Shaping an antibody to the helical face of an acylphosphatase

A glutamate projects from a helix of the target, an acylphosphatase from Desulfovibrionaceae, into a cluster of antibody tyrosines and arginines. Near it lie a histidine, a patch of leucines and another glutamate. The variants below test which side chains of an antibody Fv suit this surface. All structures are modelled, and every verdict on binding is a prediction drawn from them, not a measurement.

Target sequence: MLSYTCVVEGKVTGGNFQSWVQSTAQLLGLKGWVRNVADRKAEILLQGDAAKFTAFREHLLAEAPIVDRGEITCNTIEYDKVFDVFEIRG

Starting design: VH: QVQLVQSGAEVKKPGASVKVSCKASGYISPLDYIHWVRQAPGQGLEWMGYINLKRGRTKYNEKFKGKATMTSDTSASTAYMELSSLRSDDTAVYYCARLDELIPQPLYWGQGTTVTVSS VL: DIVMTQSPSTLSASVGDRVTITCKASQSVDNILAWYQQKPGKAPKLLISDASTLQSGVPSRFSGSGSGTEFTLTISSLQPDDFATYFCQQRRLLTITFGQGTKLEIK

Here is the predicted structure of the unmutated complex.
């Protein structure tokens, strides 16, 4: 099973970024989590089908509600844990 | 099955406006986008932009900013495209199209709406 | 802003021929590329998604290949029903650009 990370730069606090990420991942059947690690940085972990991740990435790049958006970088990773929900971790 | 039904043909004079509708049937998710595509007589397909039916977000091809305005009525599952200040070179078939959020799912097309602009 | 360039613009061929249509992107579209068939007076019909995935109900004589910036549609043995116009289409970042089209005509 493949896991994916996305690192998001831009104003991710004070709005609906995390809820947008959660709802989009849930609609695509992806599991994992999102967390804001700073005012202008978030990390997303995703697990699921590669085609679903590709769809998620394209929506993230096109439509995520990020003020003053910086770079968004996604990578395939190996990850030991398996998640059964997509959650917001702060 | 998913169906897209568009409003009927329109004949307009230069300078007028036209509003084309595209009604979607079936389940509509927050990831559903209605894309508008035009095809002038004897020409290729030209993407005009999209609207997300539930989230309301729009994106326009730069060529059509100021010409086209896309809106939606979420309760009626209907997208609209209004063309303003019509010119004869706006004569075309205008299609709405829907992609499923999952590839490789089929792209669904409306039947097309012919807009003719003539003096 | 991604430009899709098809070649050739017109292709004359006979029933039974193998034909190839090429599509080039001005920048990478990964594999997010589709091929459509369009007959006069009708909406386009999706043939291939994700560069190489054949859609349900499309004959196996159609195939697609490529990734990044260069893509190919191949029809291995033309049938009379295959004379039509073919478009490539990219969908990176939820935006769409079509190639200008290739008209496949009977020789």
């Amino acid at each position: 099973m493949l896991s994916y990370t996305c690192v998001v730069e831009g104003k991710v606090t004070g709005g609906n970024f995390q809820s947008w990420v959660q709802s989009t991942a849930q609609l695509l059947g992806l599991k994992g989590w999102v967390r804001n690690v700073a005012d202008r940085k978030a990390e997303i972990l995703l697990q699921g089908d590669a085609a679903k991740f590709t769809a998620f990435r394209e929506h993230l790049l096109a439509e995520a509600p990020i003020v003053d958006r910086g770079e968004i970088t996604c990578n395939t990773i190996e990850y030991d844990k398996v998640f059964d929900v997509f959650e917001i971790r702060g | 099955q998913v169906q897209l039904v568009q409003s009927g043909a329109e004949v307009k004079k230069p300078g007028a406006s036209v509003k084309v509708s595209c009604k979607a049937s079936g389940y509509i998710s927050p990831l559903d986008y209605i894309h508008w595509v035009r095809q002038a007589p004897g020409q290729g397909l030209e993407w005009m932009g999209y609207i997300n039916l539930k989230r309301g977000r729009t994106k326009y091809n730069e060529k059509f900013k100021g010409k086209a305005t896309m809106t939606s009525d979420t309760s009626a599952s209907t997208a609209y495209m209004e063309l303003s200040s019509l010119r004869s070179d706006d004569t075309a078939v205008y299609y709405c199209a829907r992609l499923d959020e999952l590839i490789p799912q089929p792209l669904y097309w409306g039947q097309g709406t012919t807009v003719t602009v003539s003096s | 802003d991604i430009v899709m360039t098809q070649s050739p613009s017109t292709l004359s061929a006979s029933v039974g021929d193998r034909v190839t249509i090429t599509c080039k992107a001005s920048q990478s579209v990964d594999n997010i590329l589709a091929w459509y068939q369009q007959k006069p007076g009708k909406a386009p019909k999706l043939l291939i998604s994700d560069a190489s995935t054949l859609q349900s109900g499309v004959p196996s004589r159609f195939s697609g290949s490529g990734s990044g910036t260069e893509f190919t549609l191949t029809i291995s043995s033309l049938q009379p029903d295959d004379f039509a116009t073919y478009f490539c289409q990219q969908r990176r970042l939820l935006t769409i650009t079509f190639g200008q089209g290739t008209k496949l005509e009977i020789k």

The prefixes H: and L: mark the antibody's heavy and light chains, and residues without a prefix belong to the target. Numbering is sequential along each chain. Each variant is made from the best design so far, called the reference, and compared with it.

The first swap is L:R92Y, and the prediction is that binding goes down. L:Arg92, in CDR-L3, rests against Glu58 and forms a salt bridge with it, although it also sits near the like charge of the target's Arg57. The tyrosine variant cannot be placed reliably, but losing the bridge plausibly costs more than relieving the repulsion gains. The starting design stays the reference.

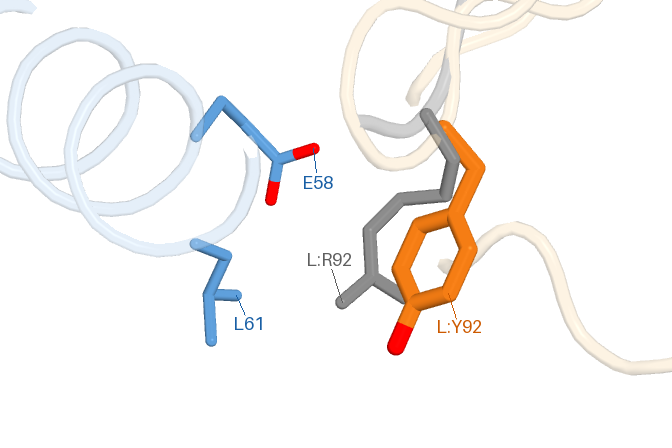
L:R92Y is overlaid on the reference pose near Glu58 and Leu61, with the old side chain gray, the new one orange and target residues blue. Each close-up shows one of several predicted models, with close polar atoms joined by dashes; the discussion ignores those that don't recur across predictions.

The H:L31I variant, set against the reference, is predicted to be a far weaker binder. H:Leu31, in CDR-H1, nestles against Leu27, Leu28 and His59. Isoleucine is just as large and hydrophobic but branches closer to the backbone, which suggests that this patch selects for shape. No dependable pose is available to confirm that, and leucine stays.

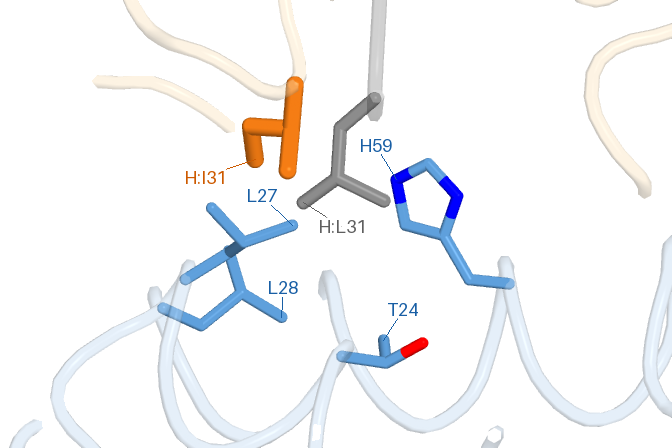
H:L31I is shown with Thr24, Leu27, Leu28 and His59.

With H:Y50V installed, the antibody is expected to be an inferior binder. H:Tyr50, in CDR-H2, lies against Glu63, the glutamate in the cluster, and hydrogen bonds to it. The variant's pose is uncertain, but valine has no hydroxyl and is probably too short to reach. Tyrosine is kept.

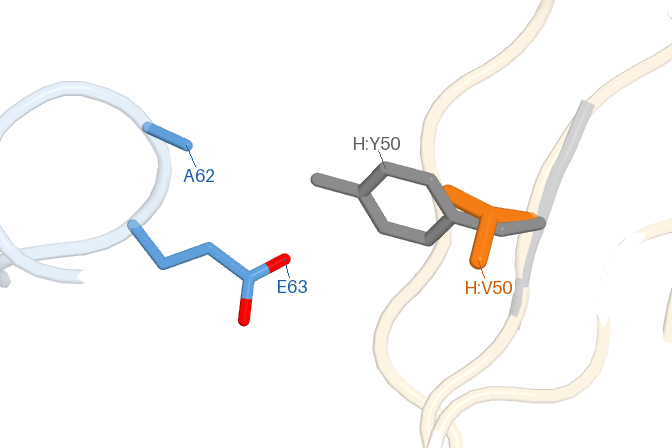
H:Y50V is overlaid on the reference pose beside Ala62 and Glu63.

The swap H:E101V is computed to be a roughly neutral change. H:Glu101, in CDR-H3, only grazes Leu28, and valine brushes Leu28, Lys52, Ala55 and His59 just as lightly. Neither side chain seems engaged enough to matter much here, and the reference is unchanged.

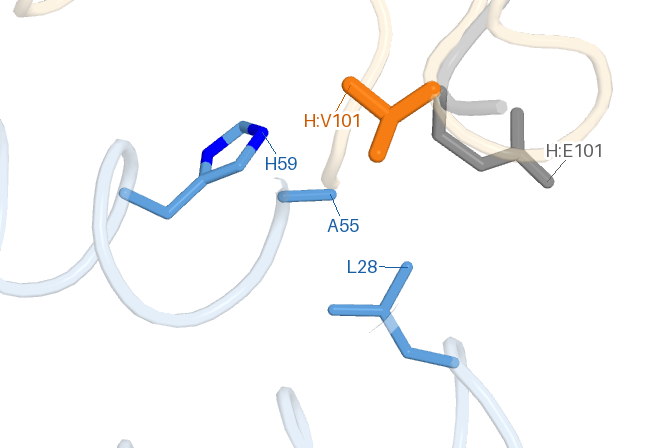
H:E101V appears with Leu28, Ala55 and His59.

Together, H:S29N, H:P104L and H:Q105L render the antibody a more potent binder in the model. None of the original residues holds a lasting contact with the target, nor do the new H:Asn29 in CDR-H1 and H:Leu105 in CDR-H3. H:Leu104, however, reaches from CDR-H3 to pack against Ala55 and Glu58. This added nonpolar surface is a plausible source of the gain, though no variant isolates it. All three swaps pass into the reference.

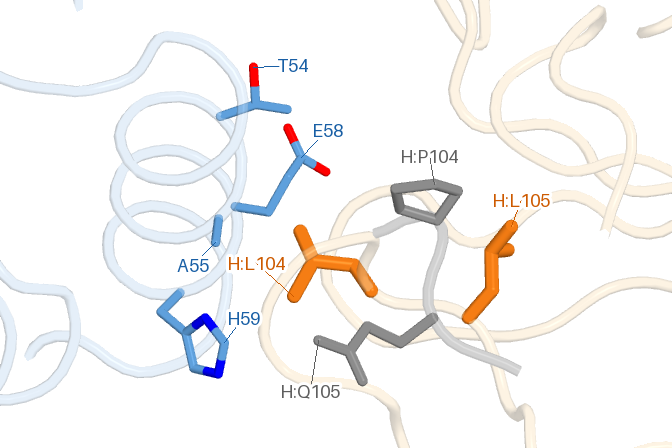
H:P104L and H:Q105L are shown near Thr54, Ala55, Glu58 and His59, with the earlier binder overlaid on the variant's pose.

For L:I32K, the call is that predicted binding goes up. L:Ile32, in CDR-L1, merely leans on Glu58, whereas lysine forms a salt bridge with it, so a positive charge appears to be the better partner for this carboxylate.

The interface also adjusts elsewhere. H:Asn29 now meets Leu27, H:Arg55 meets Trp20 and H:Glu101 settles against Leu28, while H:Tyr33 leaves His59. The target's Arg57 loses both its bridge to L:Asp30 and its unfavorable closeness to L:Arg92. The lysine is carried forward.

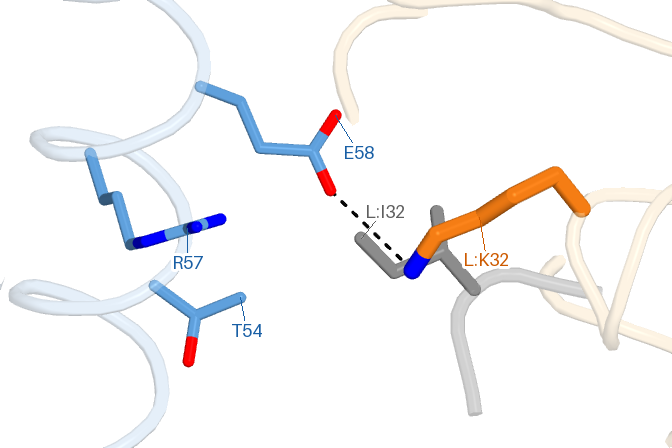
L:I32K is drawn with the target's Thr54, Arg57 and Glu58.

The variant combining H:L31F, H:R57Y and L:L93E is modelled as a much weaker binder than the reference. Before the swaps, H:Leu31 fits among Thr24, Leu27, Leu28 and His59, H:Arg57 in CDR-H2 bridges to Glu63, and L:Leu93 in CDR-L3 covers Glu58, Leu61 and Ala62. Afterward there is no trustworthy pose. Phenylalanine may crowd its niche, tyrosine gives up a charge pair, and glutamate may repel Glu58, but these effects cannot be separated. None of the swaps is kept.

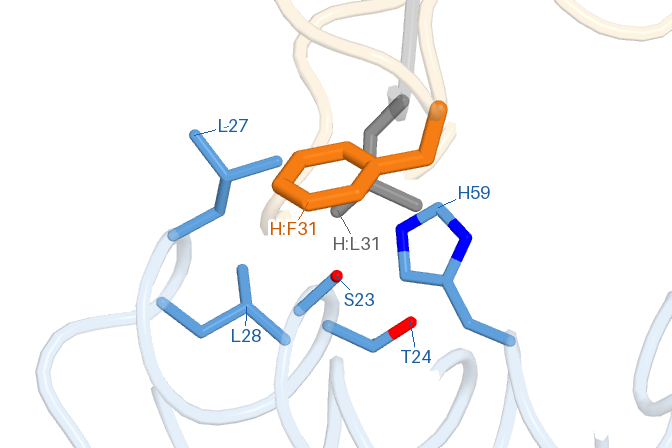
H:L31F is overlaid on the reference pose among Ser23, Thr24, Leu27, Leu28 and His59.

With H:Y50I in place, predicted binding is far inferior. Isoleucine keeps neither the tyrosine's hydrogen bond to Glu63 nor its packing. The salt bridge from H:Arg57 to Glu63 also disappears, as do the contacts of H:Arg55 with Trp20 and H:Leu104 with Ala55. The tyrosine, which stays, thus seems to position other residues as well as holding Glu63 itself.

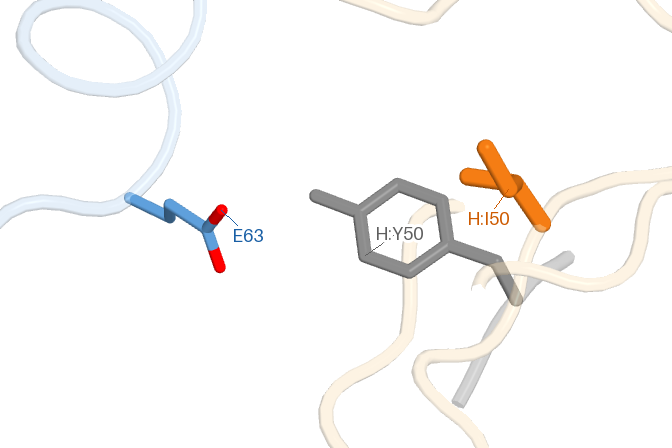
H:Y50I is shown beside Glu63.

The combination of H:N29S, H:P30I and H:L53P probably makes a worse binder, according to the model. In CDR-H1, H:Ser29 touches Leu27 as the asparagine does, while H:Ile30 lies on Ser23 instead of the proline's partner, Leu27. Neither H:Leu53 nor its replacement, in CDR-H2, steadily touches the target.

Elsewhere, H:Tyr33 regains His59 and H:Arg55 hydrogen bonds to Ser23 and Thr24. However, H:Glu101 and H:Leu102 both come away from Leu28, and the backbone hydrogen bond between H:Glu101 and His59 is lost. The loosening of CDR-H3 may outweigh the gains, though this variant cannot show which swap causes it. The reference stands.

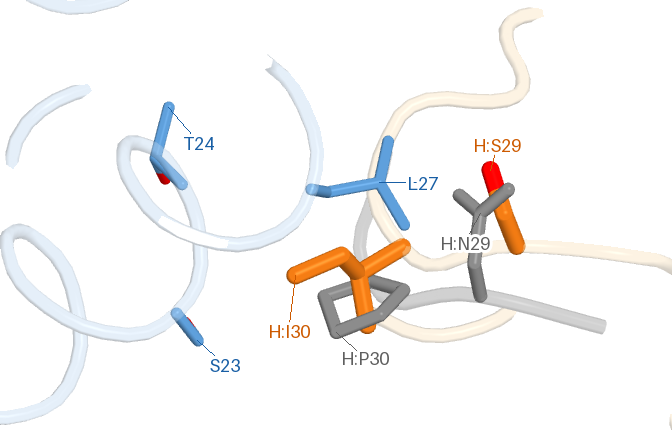
H:P30I and H:N29S appear with Ser23, Thr24 and Leu27.

H:L99A is predicted to render the antibody less potent at binding. H:Leu99, in CDR-H3, only skims His59, and alanine makes no stable contact. That difference explains little, but the effects spread: H:Tyr33 loses its hydrogen bond to Glu63, H:Asn29 leaves Leu27 and H:Leu102 leaves Leu28. New contacts of H:Tyr33 with His59 and of H:Arg55 with Ser23 and Thr24 apparently do not compensate. The leucine may brace the surrounding loops, and it is retained.

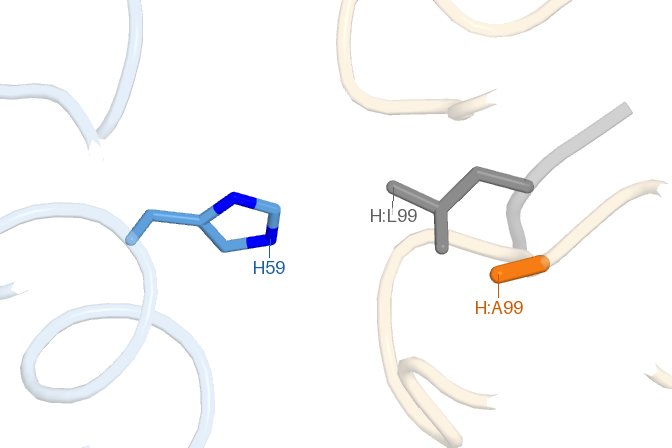
H:L99A is drawn next to His59.

The computed call for H:Y50K is that binding falls sharply. Lysine could in principle pair with Glu63, replacing the tyrosine's hydrogen bond, yet the variant finds no convincing pose and is set aside. Taken with valine and isoleucine, this suggests that neither charge nor hydrophobicity alone substitutes for a rigid ring tipped with a hydroxyl.

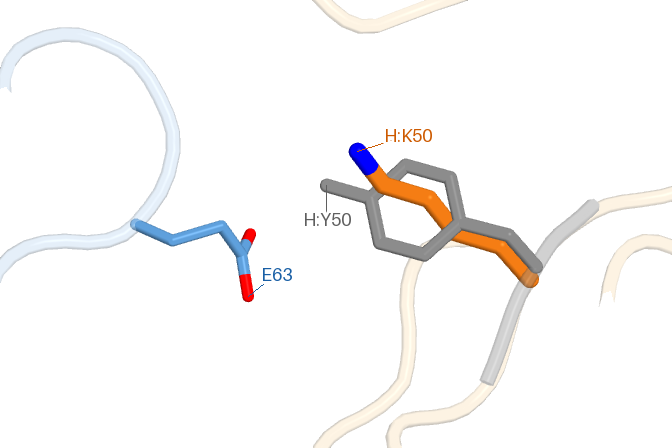
H:Y50K is overlaid on the reference pose at Glu63.

Set against the reference, the H:L102D variant is expected to bind far more weakly. H:Leu102, in CDR-H3, packs against Leu28 and Lys52. Aspartate might seem a match for that lysine, but it would also bring a charge that prefers water up against nonpolar Leu28. That cost is a likely explanation, although the new contacts cannot be established. Leucine stays.

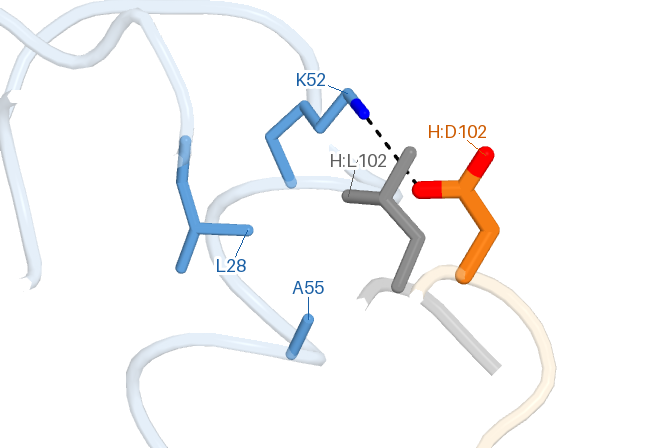
H:L102D is shown with Leu28, Lys52 and Ala55.

With L:R91T installed, the antibody is predicted to be a greatly inferior binder. L:Arg91, in CDR-L3, forms a salt bridge with Glu58, which short, neutral threonine cannot do. The variant's placement is unresolved, but the result agrees with the other light-chain swaps in suggesting that Glu58 favors positive partners. Arginine is kept.

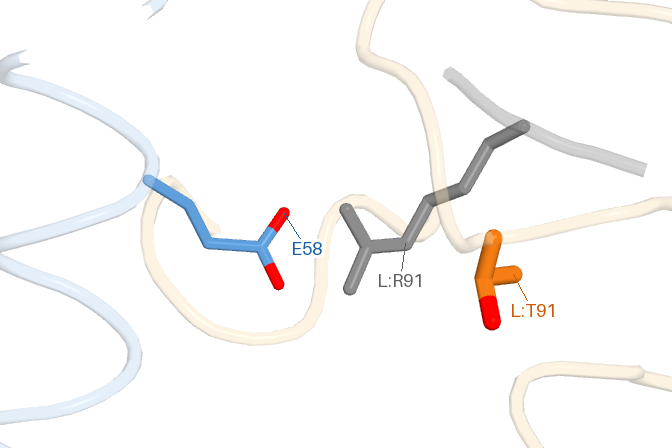
L:R91T is overlaid on the reference pose at Glu58.

By the model's estimate, H:Y33R probably gives a much worse binder. H:Tyr33, in CDR-H1, presses on Glu63 and hydrogen bonds to it. Arginine keeps the packing, forms a salt bridge with Glu63 and adds a hydrogen bond to His59, so the local contacts do not explain the result. The cost may lie farther off, where packing is lost between H:Glu101 and Leu28, H:Leu102 and Lys52, and L:Leu93 and Glu58. The reference keeps its tyrosine.

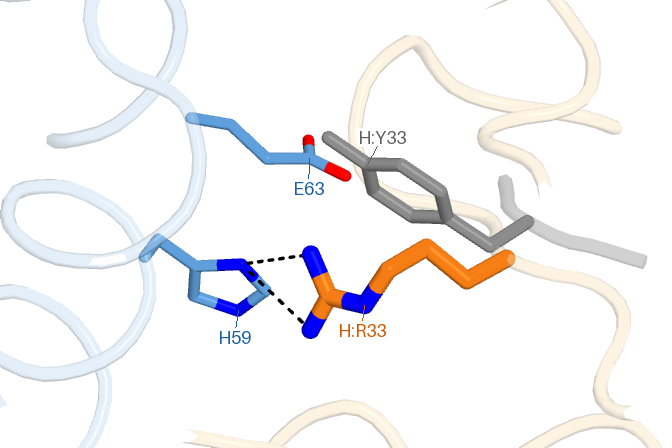
H:Y33R appears with His59 and Glu63.

H:P30I on its own renders the antibody far more potent in predicted binding. Proline rests on Leu27, whereas isoleucine packs against Trp20 and Ser23, and the broad tryptophan ring is a natural partner for a branched hydrocarbon. H:Arg55, in CDR-H2, also gains a salt bridge to Glu63 and a hydrogen bond to its backbone. Both changes probably contribute, and this variant becomes the reference.

The same swap ranks worse when accompanied by H:N29S and H:L53P, where it does not pack against Trp20. One or both of those companions evidently mask its benefit, so a losing combination need not condemn each of its members.

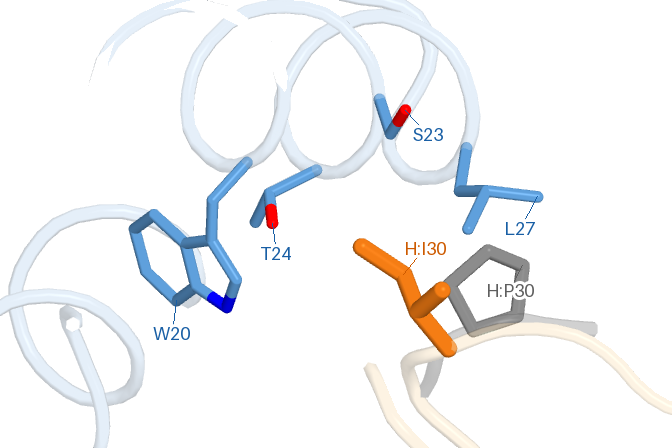
H:P30I is drawn with Trp20, Ser23, Thr24 and Leu27.

For H:Y33L, H:R55I and L:T95I together, predicted binding is steeply down. H:Leu33 scarcely reaches Glu63 and lacks the tyrosine's hydrogen bond, while H:Ile55 gives up the arginine's hold on the same residue. Neither L:Thr95 nor its replacement, in CDR-L3, has a persistent contact, although nearby L:Leu93 slips off Glu58. Stripping polar partners from Glu63 is the likeliest cause, but no single swap can be blamed. All are discarded.

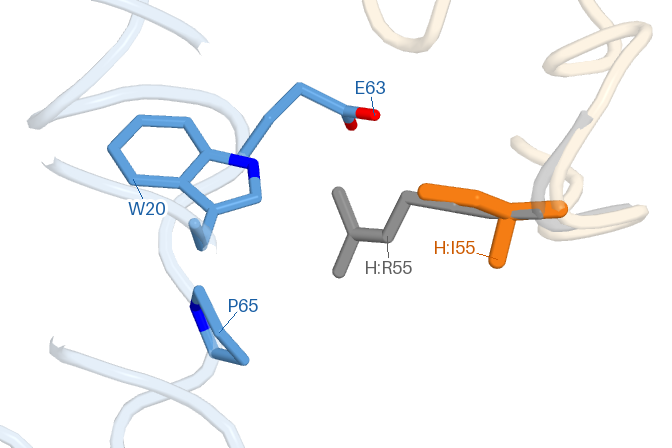
H:R55I is shown with Trp20, Glu63 and Pro65.

The H:R57K variant is computed to be a weaker binder than the reference. Lysine, like H:Arg57, lies against Glu63 and forms a salt bridge with it, so the contacts do not account for the difference. Arginine's flat guanidinium group may simply meet the carboxylate with better geometry. Arginine stays.

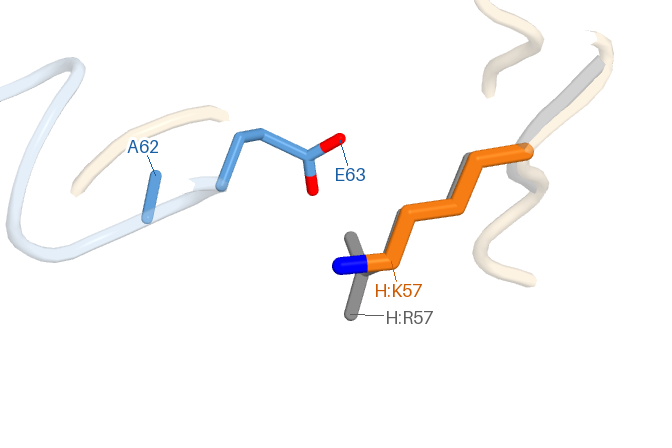
H:R57K appears beside Ala62 and Glu63.

The best design of the series carries H:S29N, H:P30I, H:P104L, H:Q105L and L:I32K. It is predicted to bind far better than the starting design, and its interface is modelled with confidence.

Final design: VH: QVQLVQSGAEVKKPGASVKVSCKASGYINILDYIHWVRQAPGQGLEWMGYINLKRGRTKYNEKFKGKATMTSDTSASTAYMELSSLRSDDTAVYYCARLDELILLPLYWGQGTTVTVSS VL: DIVMTQSPSTLSASVGDRVTITCKASQSVDNKLAWYQQKPGKAPKLLISDASTLQSGVPSRFSGSGSGTEFTLTISSLQPDDFATYFCQQRRLLTITFGQGTKLEIK

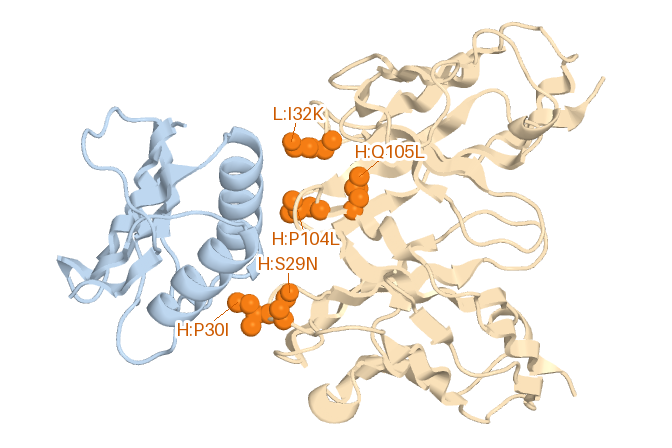
The whole final complex is shown with the target pale blue, the binder pale orange and the side chains that differ from the start as orange spheres.

The predictions favor a binder that gives each of the two glutamates its own set of polar partners. Glu63 is best served by H:Tyr33 and H:Tyr50 for hydrogen bonds and packing, and by H:Arg55 and H:Arg57 for salt bridges. Glu58 favors positive charge from the light chain, supplied by L:Lys32 and L:Arg91, and L:Arg92 is preferred to tyrosine in the starting design.

Around these anchors, the predictions favor well-fitted aliphatic side chains: H:Ile30 against Trp20, H:Leu31 among Leu27, Leu28 and His59, and H:Leu102 against Leu28 and Lys52. H:Leu104, L:Leu93 and L:Leu94 cover the helix from Ala55 to Ala62, with H:Leu99 as a likely support. The changes to avoid are removing charged or hydrogen-bonding partners from either glutamate, trading the tyrosines at Glu63 for positive charges, and placing an acid against the leucine patch. Even conservative swaps, such as isoleucine for H:Leu31 or lysine for H:Arg57, are predicted to weaken binding.